Researcher: The starting design is a 94-residue minibinder against a bacterial PIN domain-containing protein.

Target: MVIKELRGKTAGLATMIFIYHLEDHPKYVAATEKLFDGIEHGSCRAVTSILTLIELLIKPKREGNLIAVSDYRDLILTFPNLTVMDVDLRVSDIASDLRARYKIRMPDAIQLATAMTGGAQHFITNDDGLKKVKDINIILLDEFPLP

Starting binder: MSEEEREEAYRRAKERFEEKLRAYRDREELSEEEARELLAAGEAVIAAAPDYIPRSFAMRFARVVSDFFAAGVLDDEETEEKLKAMRDRVPARR

In silico complex, binder last:
Amino acid sequence: MVIKELRGKTAGLATMIFIYHLEDHPKYVAATEKLFDGIEHGSCRAVTSILTLIELLIKPKREGNLIAVSDYRDLILTFPNLTVMDVDLRVSDIASDLRARYKIRMPDAIQLATAMTGGAQHFITNDDGLKKVKDINIILLDEFPLP
Amino acid sequence: MSEEEREEAYRRAKERFEEKLRAYRDREELSEEEARELLAAGEAVIAAAPDYIPRSFAMRFARVVSDFFAAGVLDDEETEEKLKAMRDRVPARR
């Protein structure tokens, strides 16, 4: 089940959420499993930038595993209650504003702008350096109740 | 098999998969036999699922299959077969 704060809300997801899940990260996989299960069942909705997909496909492409590339793409793009958003003009405008004000890395600015454009109330990340961003509520994976 | 028995079989299959996956992470090396046991445990989860498998599991299984393709345990045909069998059990949207 998803954590109580997320119920009925929309969350932006940083790329590392997906990577930790795929890599079976020993510290975070229990949290990412609950999060993805909650999204699939409709307990909350999620948005992420197309940058997430770009980053996820690098490893299987480097390894020449085109079948896995196709499978990852299908699993993500058809994921219920998850929206993968393009970097359009609105996202670009918000991302540049965030980077100018907070001096955060461009990929982070794009993901945050994506979350804001997608109507997310929360942004989920492992980067505690993003807590300084006040435009959206930042939730760290470390804040999830873990077994 | 009753619904309760199927759910218990799924839970047990999931537990076996998680145990073997943890052993893989902890050692970072597996023999080919151990790798095939992990793959078989994942396939058992797929087979035991009552209606469909969650995408959270599908993502992790796809990663395991991909790792063993890269390691030479699986060839192209085996990889496609395992991912297709999994995908056939992943729910359609909505």

How does it sit?

Modeller: Helix 3 lies across the target, setting Met59 against target His21, Leu22, Phe36 and Ile76. Helices 1 and 4 flank it, reaching target Asp24 and Asp71 respectively. Residues are the binder's unless labelled as the target's. All structures and shifts in binding are computed, with no experimental confirmation.

Researcher: What about methionine in place of Tyr52, phenylalanine in place of Arg55, tyrosine in place of Phe69 and alanine in place of Arg89?

Modeller: Arg55 hydrogen-bonds to target Leu75 and Thr78, Phe69 meets target Asn65, and the others make little contact. This step is expected to reduce affinity sharply. Phe55 keeps the packing but cannot make those hydrogen bonds, a plausible cost.

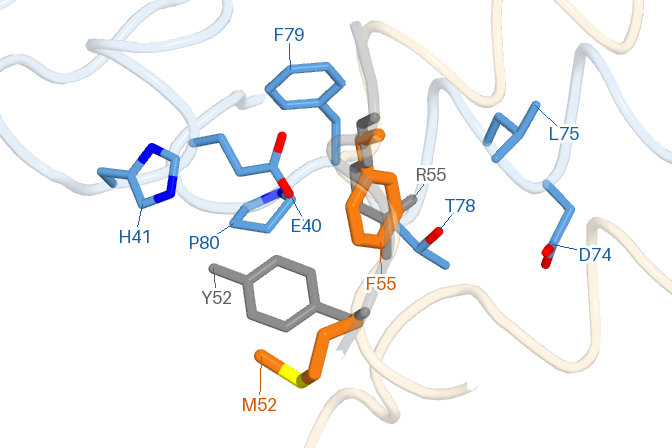
Phenylalanine in place of Arg55 and methionine in place of Tyr52 (old gray, new orange), with target Glu40 and Thr78 (blue). In every panel, a dashed line is a polar contact in that particular model; only those that persist from model to model count as bonds in the text.

Researcher: And tyrosine in place of Leu21, glutamine in place of Arg55, lysine in place of Arg63 and serine in place of Arg87?

Modeller: The originals touch target Asp24, Thr78, Leu22 and Asp71, respectively. A far weaker binder is expected. No reliable pose emerges, so the cause is unclear.

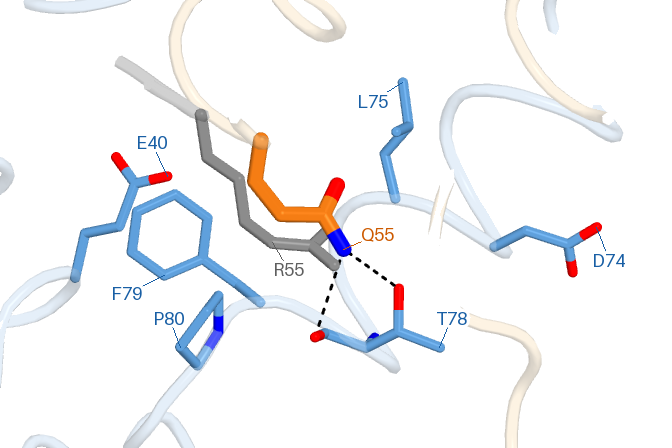
Glutamine in place of Arg55, with target Glu40 and Thr78.

Researcher: Tyrosine in place of Arg55, lysine in place of Arg60, tyrosine in place of Phe69 and phenylalanine in place of Leu83?

Modeller: Besides the Arg55 and Phe69 contacts, Arg60 pairs with target Asp24 and Glu33, and Leu83 meets target Ile67 and Asp71. These substitutions are expected to enhance affinity and become the baseline. Tyr55 combines ring packing with hydrogen bonds to target Thr78, Lys60 keeps both salt bridges, and Phe83 adds target Ala68. Fuller packing may help, though no substitution is isolated.

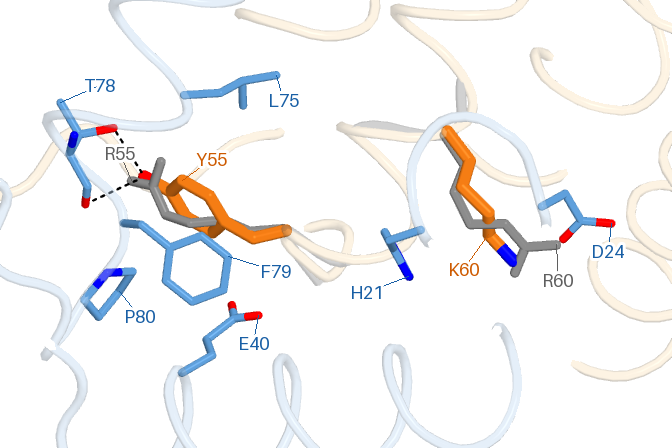
Tyrosine in place of Arg55 and lysine in place of Arg60, with target Asp24 and Thr78.

Researcher: Valine in place of Arg63, leucine in place of Tyr69, tyrosine in place of Thr79 and methionine in place of Phe83?

Modeller: Arg63 rests against target Leu22 and Lys59, Tyr69 and marginally Thr79 against target Asn65, and Phe83 against target Ile67, Ala68 and Asp71. Expected affinity is greatly reduced. Tyr79 takes over target Ile67 and Ala68 while Met59 loses target His21 and Phe36, suggesting a disturbed central fit.

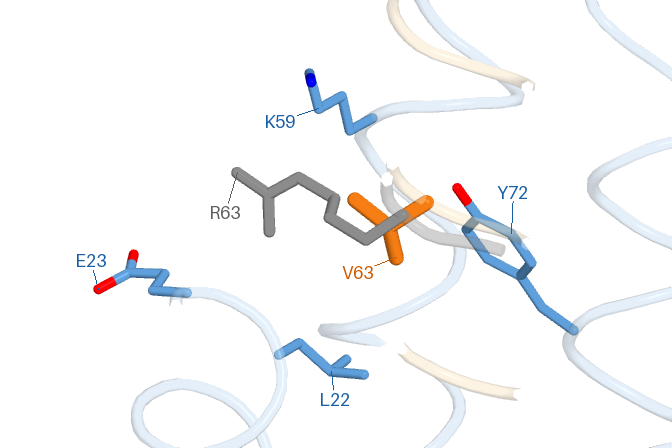
Valine in place of Arg63, with target Leu22, Lys59 and Tyr72.

Researcher: How about leucine in place of Ala62, serine in place of Ala70 and lysine in place of Met86?

Modeller: The alanines touch target Tyr72 and Glu63 respectively, and Met86 covers target Asp71 and Leu75. This is expected to be a weaker binder. Leu62 packs more widely, Ser70 hydrogen-bonds to target Glu63 and Lys86 pairs with target Asp71. Positions 86 and 90 leave target Leu75, but the contacts give no clear explanation.

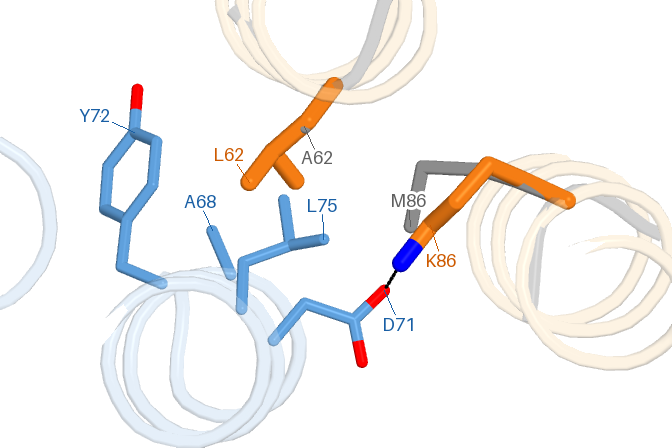
Leucine in place of Ala62 and lysine in place of Met86, with target Asp71 and Leu75.

Researcher: Histidine in place of Asp67, valine in place of Glu80 and threonine in place of Phe83?

Modeller: Asp67 forms a salt bridge with target Lys59, and the others lean on target Ile67. The step is expected to reduce affinity. His67 loses the bridge and Thr83 misses target Ala68; either could matter.

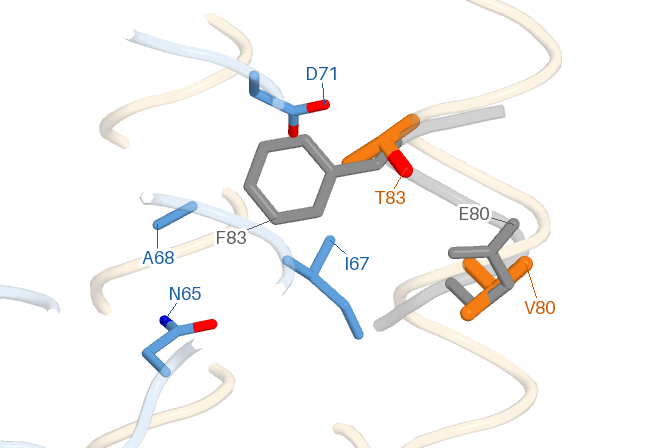
Threonine in place of Phe83 and valine in place of Glu80, with target Ile67 and Ala68.

Researcher: Lysine in place of Leu21, serine in place of Thr79 and leucine in place of Phe83?

Modeller: Leu21 meets target Asp24, Thr79 grazes target Asn65, and Phe83 spans target Ile67, Ala68 and Asp71. Much weaker binding is expected. Lys21 gains a salt bridge to target Asp24, but Tyr55, Ser56 and Met59 each lose a contact, perhaps outweighing it.

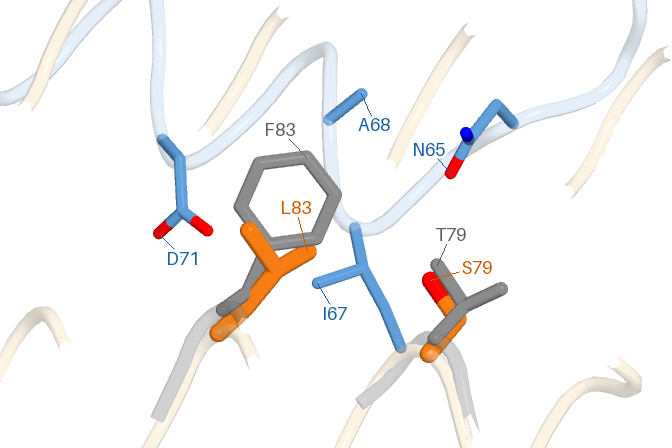
Leucine in place of Phe83 and serine in place of Thr79, with target Asn65 and Ile67.

Researcher: And tyrosine in place of Leu21, arginine in place of Ser56, phenylalanine in place of Arg63 and valine in place of Glu80?

Modeller: Ser56 hydrogen-bonds to target His21 and Asp37, while the others touch target Asp24, Leu22 and Ile67. This is expected to reduce affinity severely. The binder cannot be placed with confidence, so crowding by Arg56 is only a guess.

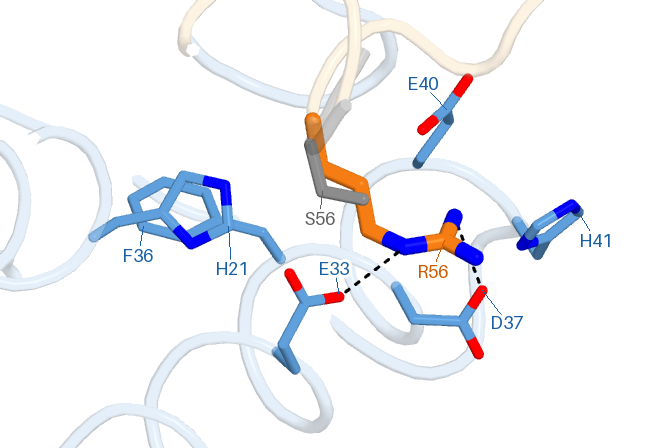
Arginine in place of Ser56, with target His21 and Asp37.

Researcher: Phenylalanine in place of Met59, leucine in place of Ala62, serine in place of Ala70 and phenylalanine in place of Glu80?

Modeller: Met59 nestles among target His21, Leu22, Phe36 and Phe79; the others meet target Tyr72, Glu63 and Ile67. The variant is expected to be a far weaker binder. Phe59 trades target His21 and Phe36 for target Leu75 and Ile76, and Ser56 loses target Asp37. A rigid ring may fit less well than flexible methionine.

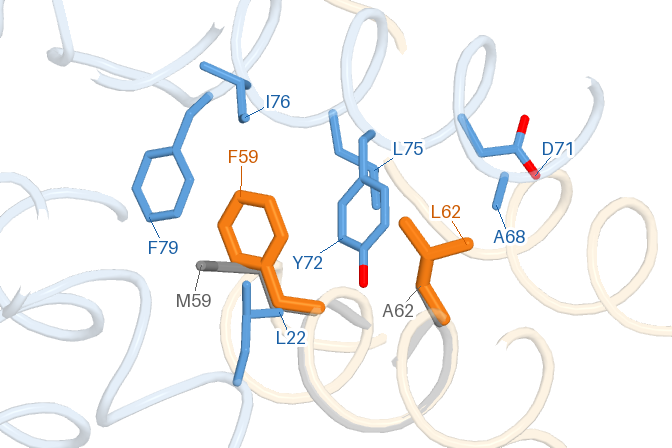
Phenylalanine in place of Met59 and leucine in place of Ala62, with target Leu22 and Tyr72.

Researcher: Alanine in place of Val45, leucine in place of Phe68 and leucine in place of Phe83?

Modeller: Only Phe83 makes steady contact, with target Ile67, Ala68 and Asp71. Expected affinity is about unchanged, and the baseline stays. Leu83 reaches the same residues, so a ring seems unnecessary there.

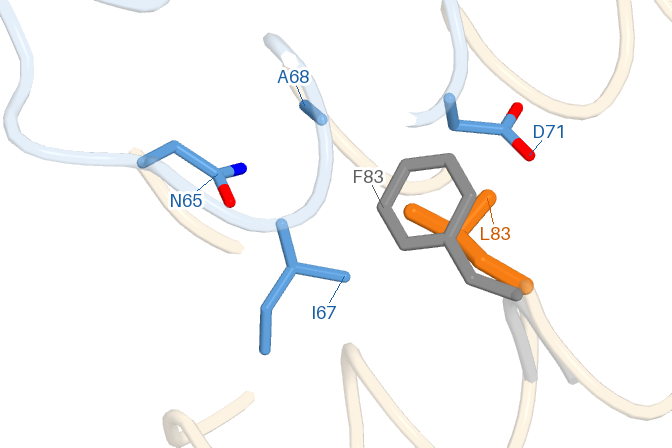
Leucine in place of Phe83, with target Ile67, Ala68 and Asp71.

Researcher: What of phenylalanine in place of Leu21, glutamine in place of Tyr55, histidine in place of Arg63 and serine in place of Glu80?

Modeller: Tyr55 lies against target Glu40, Leu75, Thr78, Phe79 and Pro80; the others touch target Asp24, Leu22 and Ile67. A large reduction in affinity is expected. Gln55 still hydrogen-bonds to target Thr78 but packs only against target Phe79, suggesting that hydrogen bonding alone is insufficient.

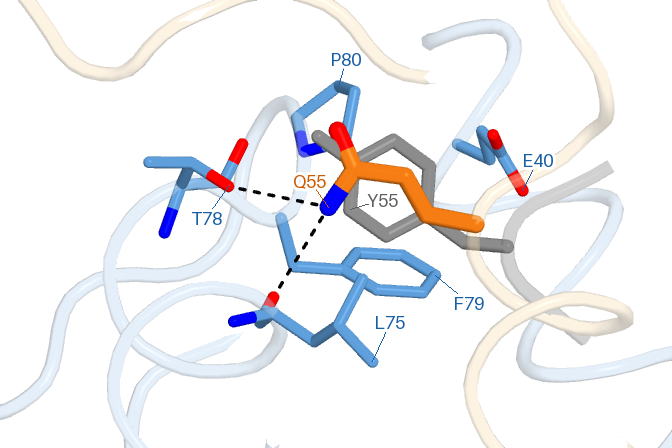
Glutamine in place of Tyr55, with target Thr78 and Phe79.

Researcher: Aspartate in place of Ser56, glutamate in place of Arg63 and tyrosine in place of Arg87?

Modeller: Ser56 bonds to target Asp37, Arg63 touches target Leu22 and Lys59, and Arg87 pairs with target Asp71. This is expected to be a much weaker binder. Its pose is uncertain, but added negative charge plausibly suits this acidic surface poorly.

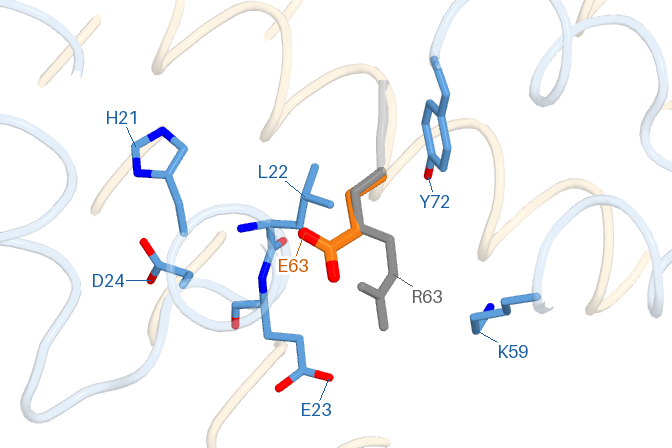
Glutamate in place of Arg63, overlaid on the baseline's pose, with target Leu22, Glu23 and Lys59.

Researcher: Leucine in place of Ala62, serine in place of Ala70 and glutamine in place of Thr79?

Modeller: The alanines meet target Tyr72 and Glu63, while Thr79 hardly reaches target Asn65. A stronger binder is expected, and it becomes the baseline. Leu62 covers target Asp71 and Tyr72, while Ser70 and Gln79 hydrogen-bond to target Glu63 and Asn65 respectively. Leu62 and Ser70 also appear in unfavorable steps, so their company, here Gln79, seems to matter.

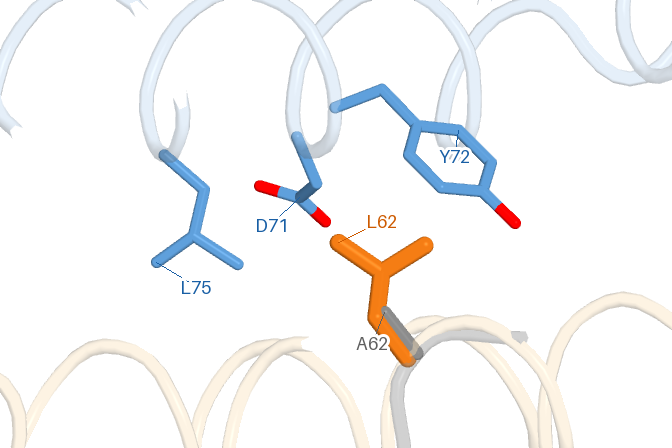
Leucine in place of Ala62, with target Asp71 and Tyr72.

Researcher: Leucine in place of Ile53, leucine in place of Phe83 and lysine in place of Met86?

Modeller: Ile53 brushes target Glu40, Phe83 retains its patch around target Ala68, and Met86 now lacks steady contact. Similar affinity is expected, so the baseline holds. Leu83 keeps only target Asp71, which Lys86 pairs with, and Leu62 packs more widely. Gains and losses may cancel.

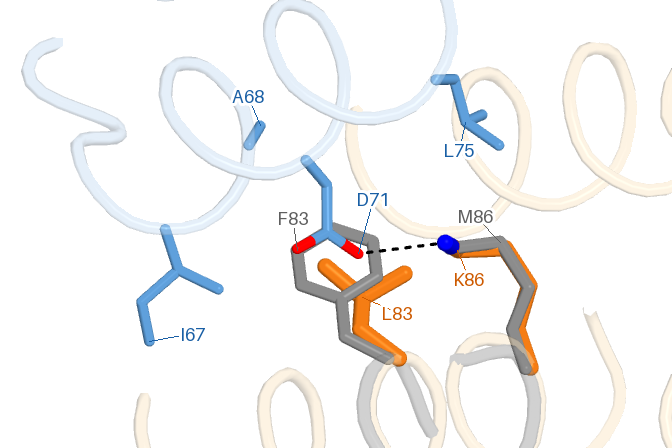
Leucine in place of Phe83 and lysine in place of Met86, with target Ile67 and Asp71.

Researcher: And arginine in place of Glu15, leucine in place of Ile53 and alanine in place of Pro91?

Modeller: Ile53 skims target Glu40, and the others have no lasting contact. No appreciable change in affinity is expected, and none is kept. The replacements are equally peripheral, which probably explains it.

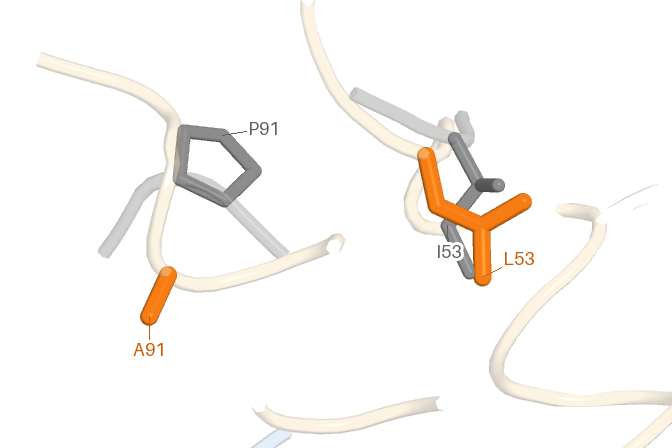
Leucine in place of Ile53 and alanine in place of Pro91, with no target residue near enough to show.

Researcher: Asparagine in place of Lys60, phenylalanine in place of Leu62 and isoleucine in place of Phe83?

Modeller: Lys60 bridges target Asp24 and Glu33, and both others touch target Asp71. The step is expected to reduce affinity greatly. Without a dependable pose, lost charge pairing and crowding at position 62 remain conjectures.

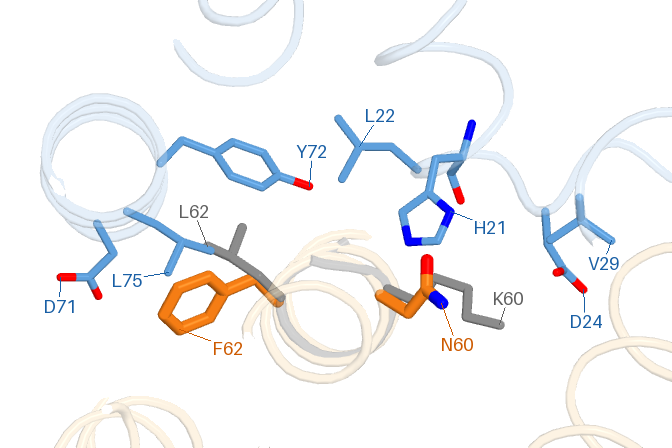
Phenylalanine in place of Leu62 and asparagine in place of Lys60, with target Asp24 and Tyr72.

Researcher: Lysine in place of Arg25, phenylalanine in place of Lys60 and asparagine in place of Arg93?

Modeller: All form salt bridges: Arg25 with target Asp24, Lys60 with target Asp24 and Glu33, and Arg93 with target Asp74. Weaker binding is expected. Lys25 and Phe60 still touch target Asp24, but those bridges all vanish, the likely cost.

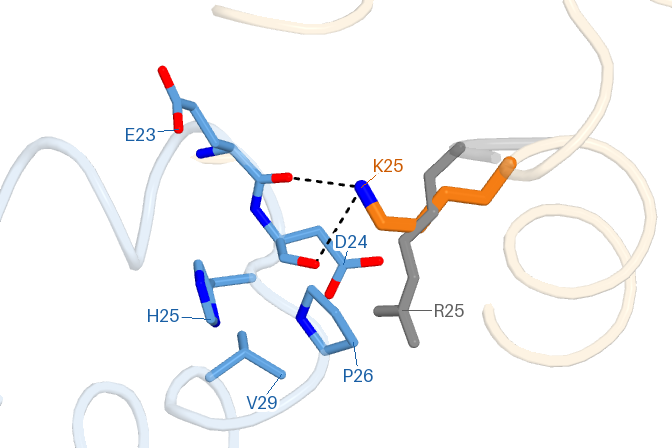
Lysine in place of Arg25, with target Glu23, Asp24 and Pro26.

Researcher: Methionine in place of Arg25, valine in place of Tyr55, asparagine in place of Ser56 and asparagine in place of Lys60?

Modeller: Arg25 and Lys60 pair with target Asp24, while Tyr55 and Ser56 bond to target Thr78 and Asp37 respectively. This is expected to be a far weaker binder. No trustworthy placement emerges, though removing both positive charges and the ring plausibly contributes.

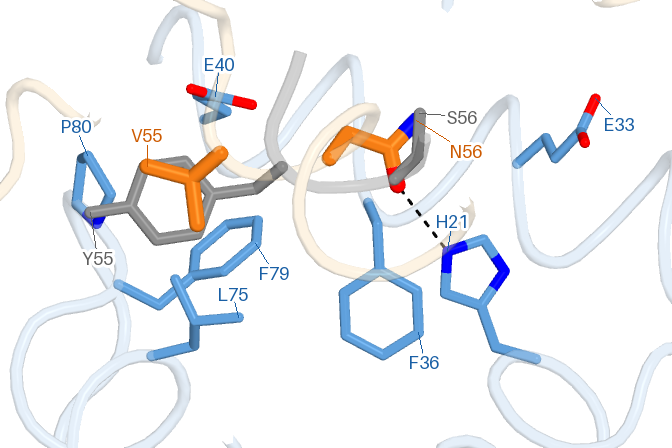
Valine in place of Tyr55 and asparagine in place of Ser56, with target His21, Glu40 and Phe79.

Researcher: Which design comes out best?

Modeller: The baseline carrying Tyr55, Lys60, Leu62, Tyr69, Ser70, Gln79 and Phe83, which is expected to be a far stronger binder than the start and has a confidently predicted interface.

Final binder: MSEEEREEAYRRAKERFEEKLRAYRDREELSEEEARELLAAGEAVIAAAPDYIPYSFAMKFLRVVSDFYSAGVLDDEEQEEKFKAMRDRVPARR

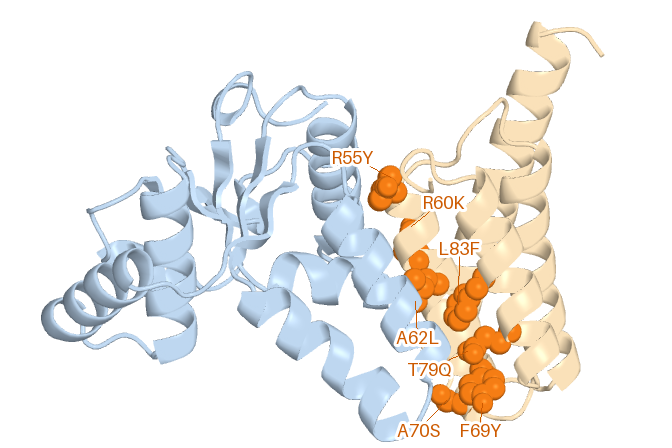
The whole final complex, with the target pale blue, the binder pale orange and the substituted side chains as orange spheres.

Researcher: What does this target want from a binder?

Modeller: The predictions favor an interface carried by helix 3. That means tyrosine at 55 to both pack and hydrogen-bond around target Thr78, small polar serine at 56, and flexible methionine at 59 against target Leu22 and Phe36. They also favor positive side chains at 25, 60 and 87 facing target Asp24, Glu33 and Asp71, with Asp67 opposite target Lys59.

Further along, they favor leucine at 62, a sizeable hydrophobic residue at 83, and hydrogen-bonding side chains at 70 and 79. Every step replacing Leu21, Ser56 or Arg63 is expected to reduce affinity greatly, so those are best retained. The predictions also argue against a ring at 59, added acid near the target's acidic patches, and new edge contacts gained at the centre's expense. Since substitutions always come in groups, each preference remains an inference.